User: What surface does this minibinder cover on its target, a BrnT family toxin from Gammaproteobacteria?

Target: MPVLSLFGLIFEWHDDKFELVHKKRGITLDEVASVFFDSNSLEKEDFGAYSEQRTLIIGMSNQARLLVVVWTQRDETYRIITAFFPTKHQEREYAHARH

Starting binder: MSEEELRARLERAVERVERRASGTKLQIPGRKLVAVAEVAVDLSPRERRIFADLARERLGFTAEQFYGGLEGYQAVARRRRRRQ

Backbone model:
């Protein structure tokens, strides 16, 4: 599994998923990584009541657009599962989050 | 700014992140790096060198992490200002 250091954080992803995200949505890993530096980002536990452990972050990217990134932490790395554009509901959640 | 004041700012930044985490099940990896970057953006180069050493001592951040985190924070912060 490839690993990339961006902005002082270490990211990993599955190549087939990254290719799909990039091809279908035009979202690069650089842009995904930048979302983690939005101090106004909203983090939510995803499926916390189930066996699957993953986290959702909604935040502003370095391309000045909101992304939803699904990820989990593996030791010192951020494993990126997928990324996509928010729904209108998710946009409102971000807007209502405290700064 | 003195090293003592820089240390106090580091401690307040860390406490804020830890207080937020204690009330939730959410994992906030990298939030401490972002919080450190948020303080550092307003520091002089001399102050940043001192602050980087303090962050390494207290949080284990390498210089690469410190300055890389600062770069990442500044890129996003500039984009927010342009849109606001």

Advisor: It covers several strands, a short helix and nearby loops, where hydrophobic side chains lie among polar and acidic ones. The binder's second and fourth helices make most of the contacts. All structures and outcomes here are computed predictions, untested by experiment.

User: With the start as the working design, what do Leu33 to Ser and Tyr73 to Glu do?

Advisor: Computed binding goes down sharply. Leu33, in helix 2, rests against target Leu9, while Tyr73, in helix 4, grazes target Phe37 and Ser39. The mutant cannot be placed reliably, so lost hydrophobic cover is only a plausible cause.

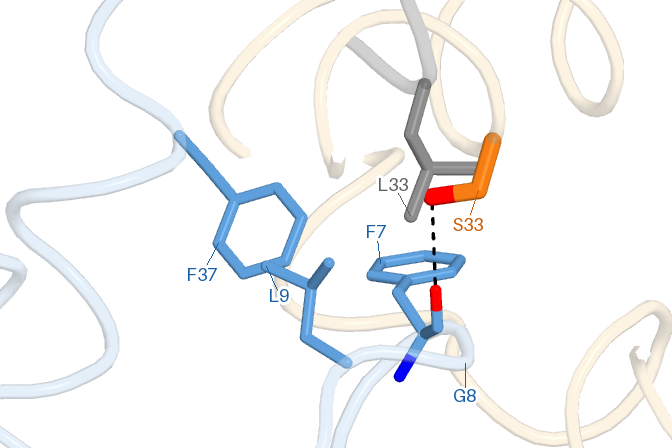
Leu33 to Ser is shown with the old side chain gray, the new one orange, and target Phe7, Leu9 and Phe37 blue. In every panel, a dashed line is a polar contact in that particular model; the description keeps to bonds found in a majority of the models.

User: What about Ala75 to Gln with Arg79 to Ala, in helix 4?

Advisor: This mutant is predicted to bind much more tightly and becomes the working design. Ala75 has no steady partner, whereas Gln75 reaches target Phe7 and hydrogen-bonds to Asn62. Ala79 gives up arginine's hydrogen bond to the target Asn62 backbone but fits against Asn62 and Ala64. Either substitution could drive the gain.

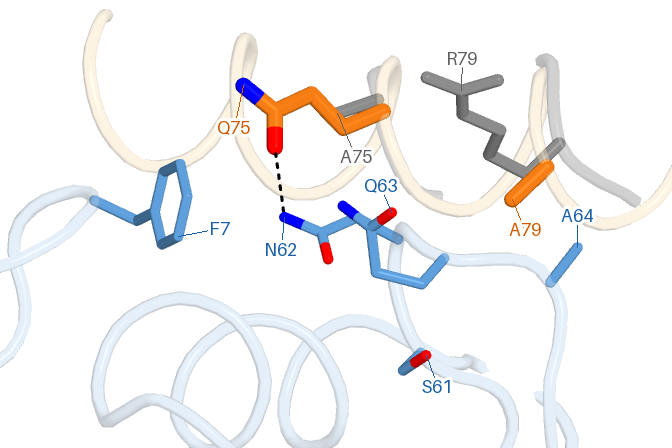
Ala75 to Gln and Arg79 to Ala appear with target Phe7, Asn62 and Ala64.

User: And Arg31 to Asn with Ala79 to Leu?

Advisor: The calculation strongly disfavors it. Arg31, in helix 2, forms a salt bridge with target Glu43 and a hydrogen bond with Ser41; the shorter, neutral asparagine loses both. Leu79 keeps alanine's partners, so the lost charge pair seems the likelier cause.

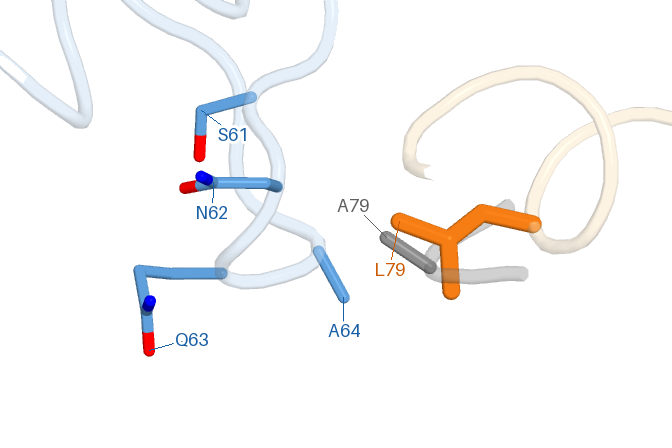
Ala79 to Leu is drawn beside target Asn62 and Ala64.

User: How about Gly69 to Leu with Arg82 to Pro?

Advisor: It comes out far behind in the prediction. Leu69 keeps the backbone hydrogen bond to target Phe7 and adds packing on Gly8, Leu9 and Phe37. But Pro82 loses arginine's bond to target Asn62, and binder Arg83 loses contacts too, suggesting that proline disturbs the end of helix 4.

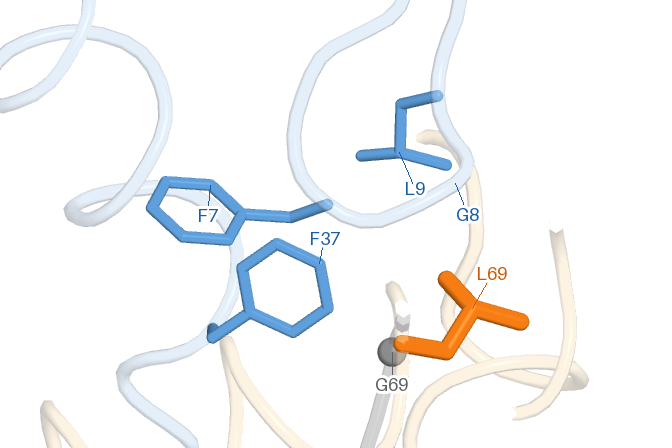
Gly69 to Leu appears with target Phe7, Gly8, Leu9 and Phe37.

User: Gln27 to Tyr with Ala79 to Tyr?

Advisor: The pair is predicted to weaken binding. The backbone hydrogen bond from Gln27, in helix 2, to target Gln73 gives way to a glancing touch. Tyr79 retains alanine's partners, but binder Arg83 loses contact with target Met60, perhaps displaced by the ring.

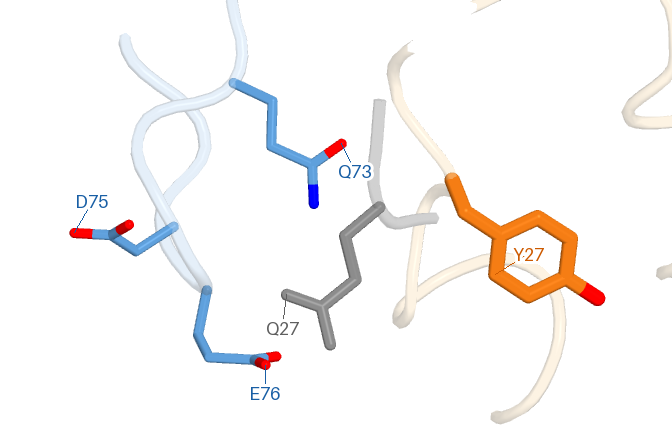
Gln27 to Tyr is shown with target Gln73 and Glu76.

User: Gln27 to Glu with Gly72 to Ala?

Advisor: Computed binding stays about level, and neither is kept. Glu27 loses the bond to target Gln73, while the Ala72 methyl turns a light touch on target Phe7 and Phe37 into packing. The effects may cancel.

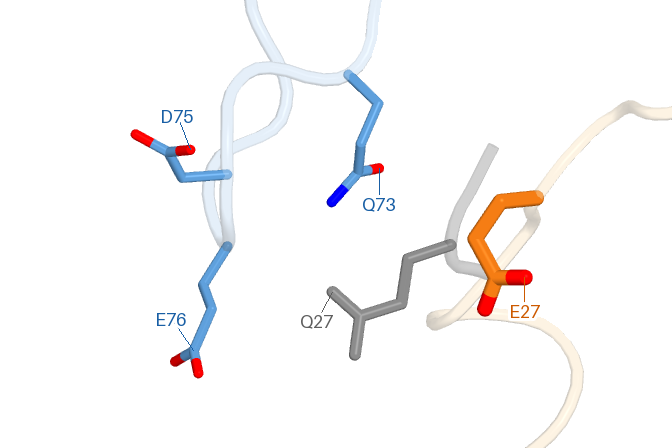
Gln27 to Glu appears with target Gln73, Asp75 and Glu76.

User: What happens with Pro29 to Asp and Glu64 to Gly?

Advisor: Computed binding goes up, making this the working design. Pro29 only brushes target Gln73 and Tyr78, as Glu64 does target Ser5 and Gly8, and neither replacement has a steady partner. The benefit may be indirect: binder Thr24 gains a hydrogen bond to target Gln73, and binder Leu26 settles against Gln73 and Glu76.

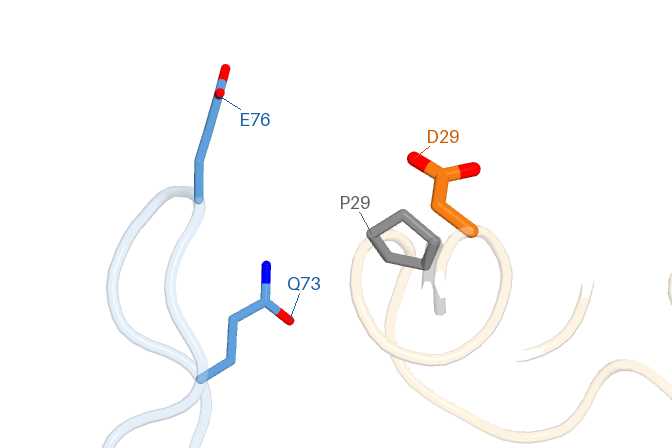
Pro29 to Asp is drawn with target Gln73 and Glu76.

User: Thr24 to Ser with Leu26 to Ala?

Advisor: This mutant is predicted to bind more weakly. Ser24, in the loop before helix 2, preserves the bond to target Gln73. Leu26 spreads across target Gln73, Glu76, Thr77 and Tyr78, whereas alanine packs against Gln73 alone. That loss probably outweighs its backbone bond to Tyr78.

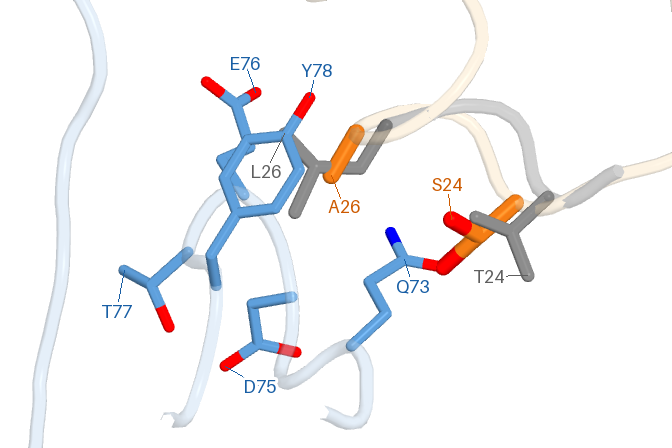
Thr24 to Ser and Leu26 to Ala appear with target Gln73, Glu76, Thr77 and Tyr78.

User: Val34 to Leu with Gly68 to Trp?

Advisor: Computed binding drops steeply, with no dependable model of the complex. Val34 sits against target Phe37, and Gly68 skims target Phe7 and Gly8. Larger side chains may not fit there.

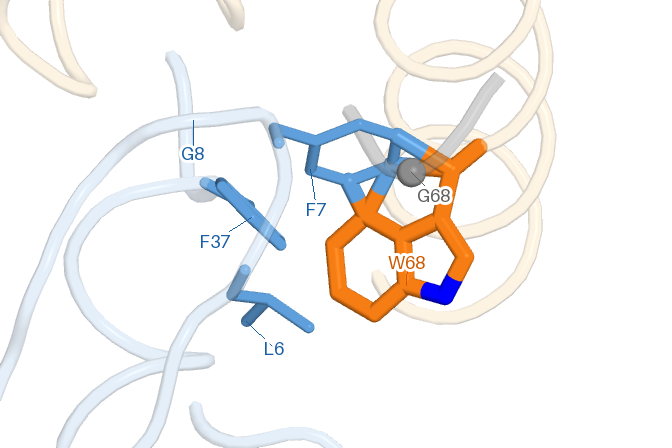
Gly68 to Trp is shown with target Phe7, Gly8 and Phe37.

User: Gly69 to Met with Tyr73 to Met?

Advisor: This pair is heavily disfavored by the calculation. Gly69 bonds to the target Phe7 backbone, and Tyr73 lightly touches target Phe37 and Ser39. Replacing glycine may hinder close approach, but the mutant's placement is too uncertain to tell.

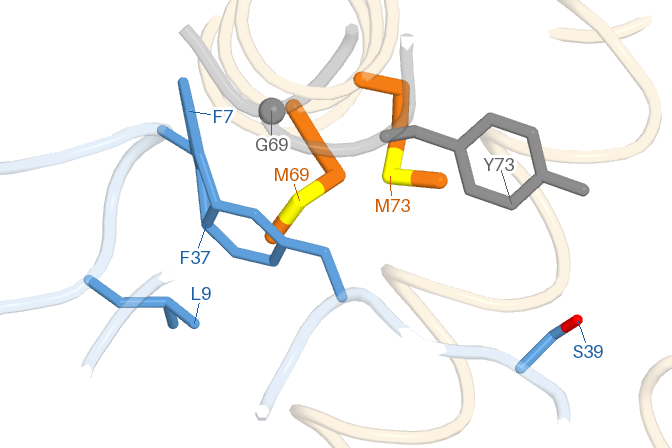
Gly69 to Met and Tyr73 to Met appear with target Phe7, Phe37 and Ser39.

User: What about Gly72 to Ala with Val76 to Leu?

Advisor: Computed binding goes down. Ala72 again meets target Phe7 and Phe37. Val76 nestles among target Ser34, Phe37, Asp38 and Met60, while leucine trades Ser34 and Met60 for Ser61. Since Ala72 also appears in a neutral mutant, leucine's shape is the likelier problem.

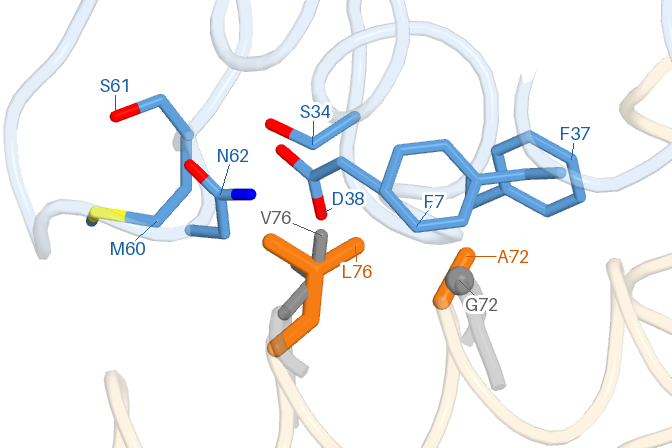
Gly72 to Ala and Val76 to Leu are drawn with target Phe7, Ser34, Phe37 and Met60.

User: Thr24 to Gln with Asp29 to Glu?

Advisor: These are predicted to strengthen binding, and both join the working design. Where threonine bonds only to target Gln73, the longer glutamine reaches both Thr55 and the Gln73 backbone. Binder Leu26 and Gln27 gain contacts too. Glu29 brings a like charge near target Glu76, so Gln24 more plausibly explains the gain, though no mutant isolates it.

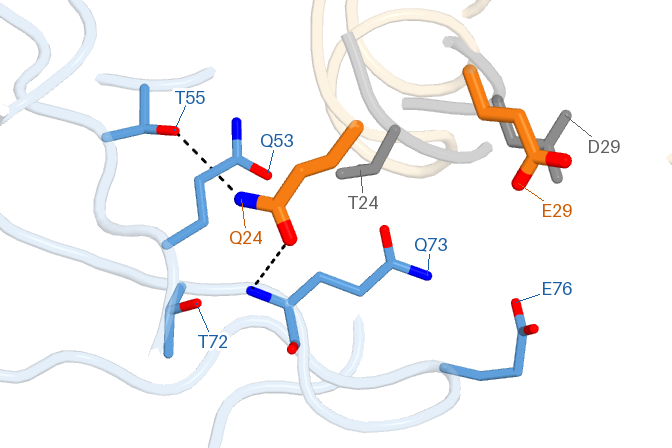
Thr24 to Gln and Asp29 to Glu appear with target Thr55, Gln73 and Glu76.

User: Leu26 to Pro with Ala79 to Ile?

Advisor: The mutant falls far behind in the prediction. Leu26 packs broadly and makes backbone hydrogen bonds to target Gln73 and Tyr78; proline, which lacks an amide hydrogen, merely grazes Gln73. The binder shifts and its Gln24 loses its contacts. Ile79 keeps alanine's partners, making proline the main suspect.

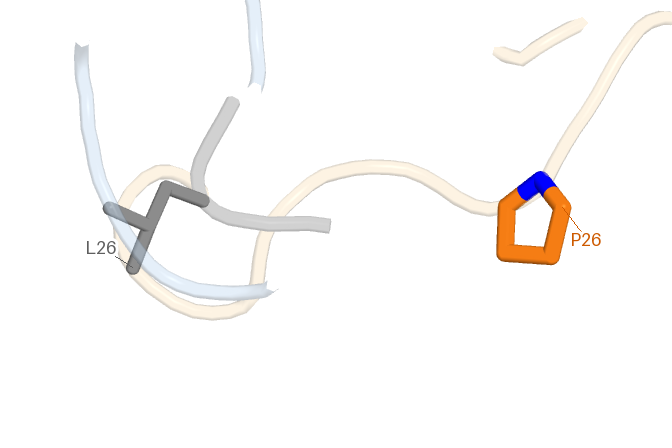
Leu26 to Pro is shown with the old binder laid onto the new pose.

User: Gln75 to Trp with Ala79 to Tyr?

Advisor: Much weaker binding is predicted, and no trustworthy arrangement emerges. Gln75 and Ala79 both meet target Asn62, so two large rings might crowd that loop.

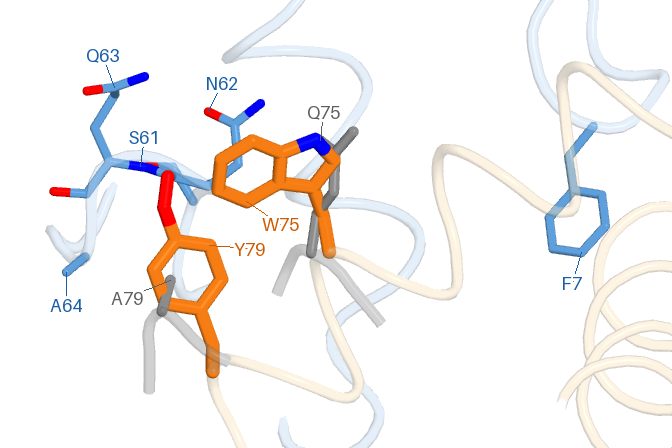
Gln75 to Trp and Ala79 to Tyr appear with target Phe7, Asn62 and Ala64.

User: Leu33 to Ile with Arg80 to Ile?

Advisor: Computed binding falls a long way, leaving the binder's position unresolved. Isoleucine cannot replace Arg80's salt bridge to target Asp38, and its branching may fit target Leu9 and Phe37 less well than Leu33 does.

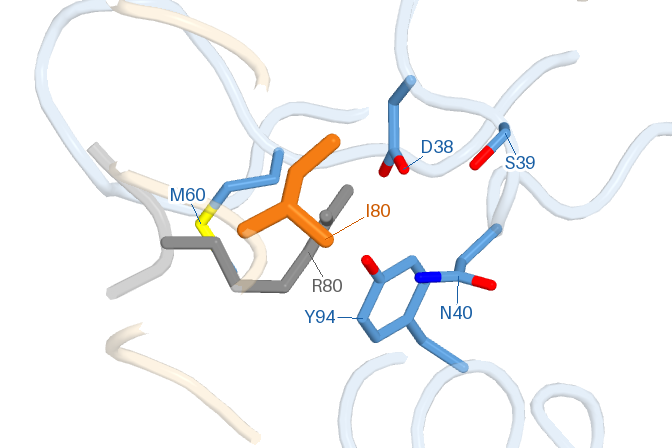
Arg80 to Ile is drawn with target Asp38, Ser39 and Met60.

User: Lys25 to Ser with Gly72 to Tyr?

Advisor: The calculation disfavors this strongly and gives no reliable complex. Serine cannot keep Lys25's salt bridge to target Glu76, and tyrosine may be too bulky where Gly72 faces target Phe7 and Phe37.

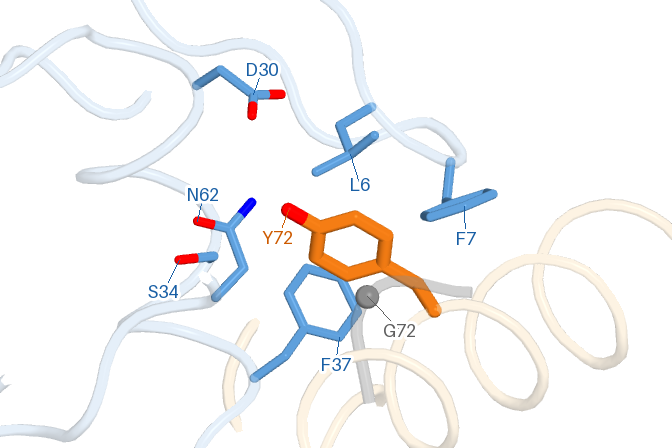
Gly72 to Tyr appears with target Phe7, Ser34 and Phe37.

User: Gln24 to Ser with Lys25 to Arg?

Advisor: Predicted binding is essentially unchanged, so the working design stands. Ser24 bonds to target Gln73 but loses Thr55. Arg25 keeps the salt bridge to target Glu76 and hydrogen-bonds to Asp75 instead of Gln73, which may compensate.

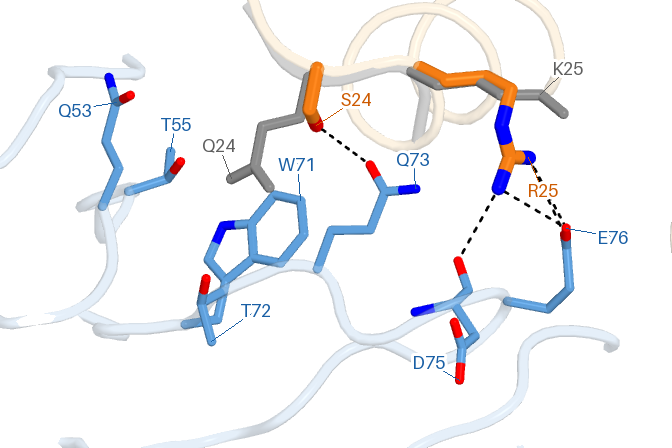
Gln24 to Ser and Lys25 to Arg are shown with target Thr55, Gln73, Asp75 and Glu76.

User: Which design ranks best overall?

Advisor: The one carrying Thr24 to Gln, Pro29 to Glu, Glu64 to Gly, Ala75 to Gln and Arg79 to Ala. It is predicted to bind far more tightly than the start, with a confidently modelled interface.

Final binder: MSEEELRARLERAVERVERRASGQKLQIEGRKLVAVAEVAVDLSPRERRIFADLARERLGFTAGQFYGGLEGYQQVARARRRRQ

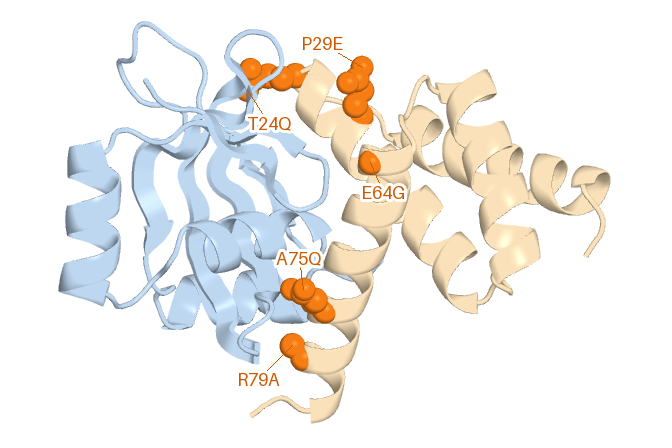
The final complex shows the target in pale blue, the binder in pale orange and the substituted side chains as orange spheres.

User: What does this target want from a binder?

Advisor: The predictions favor two contact regions, though paired substitutions leave individual roles inferred. Around helix 2, they favor a hydrogen-bonding side chain at 24, leucine at 26 against the target's strands, and positive charges at 25 and 31 facing target Glu76 and Glu43. Hydrophobic Leu33 and Val34 cover target Leu9 and Phe37.

Along helix 4, they favor glycine at 68 and 69, glycine or alanine at 72, glutamine at 75, valine at 76, alanine at 79, and arginine at 80 opposite target Asp38. They disfavor mutants that add bulk at the small positions, remove salt bridges, or put proline at 26 or 82.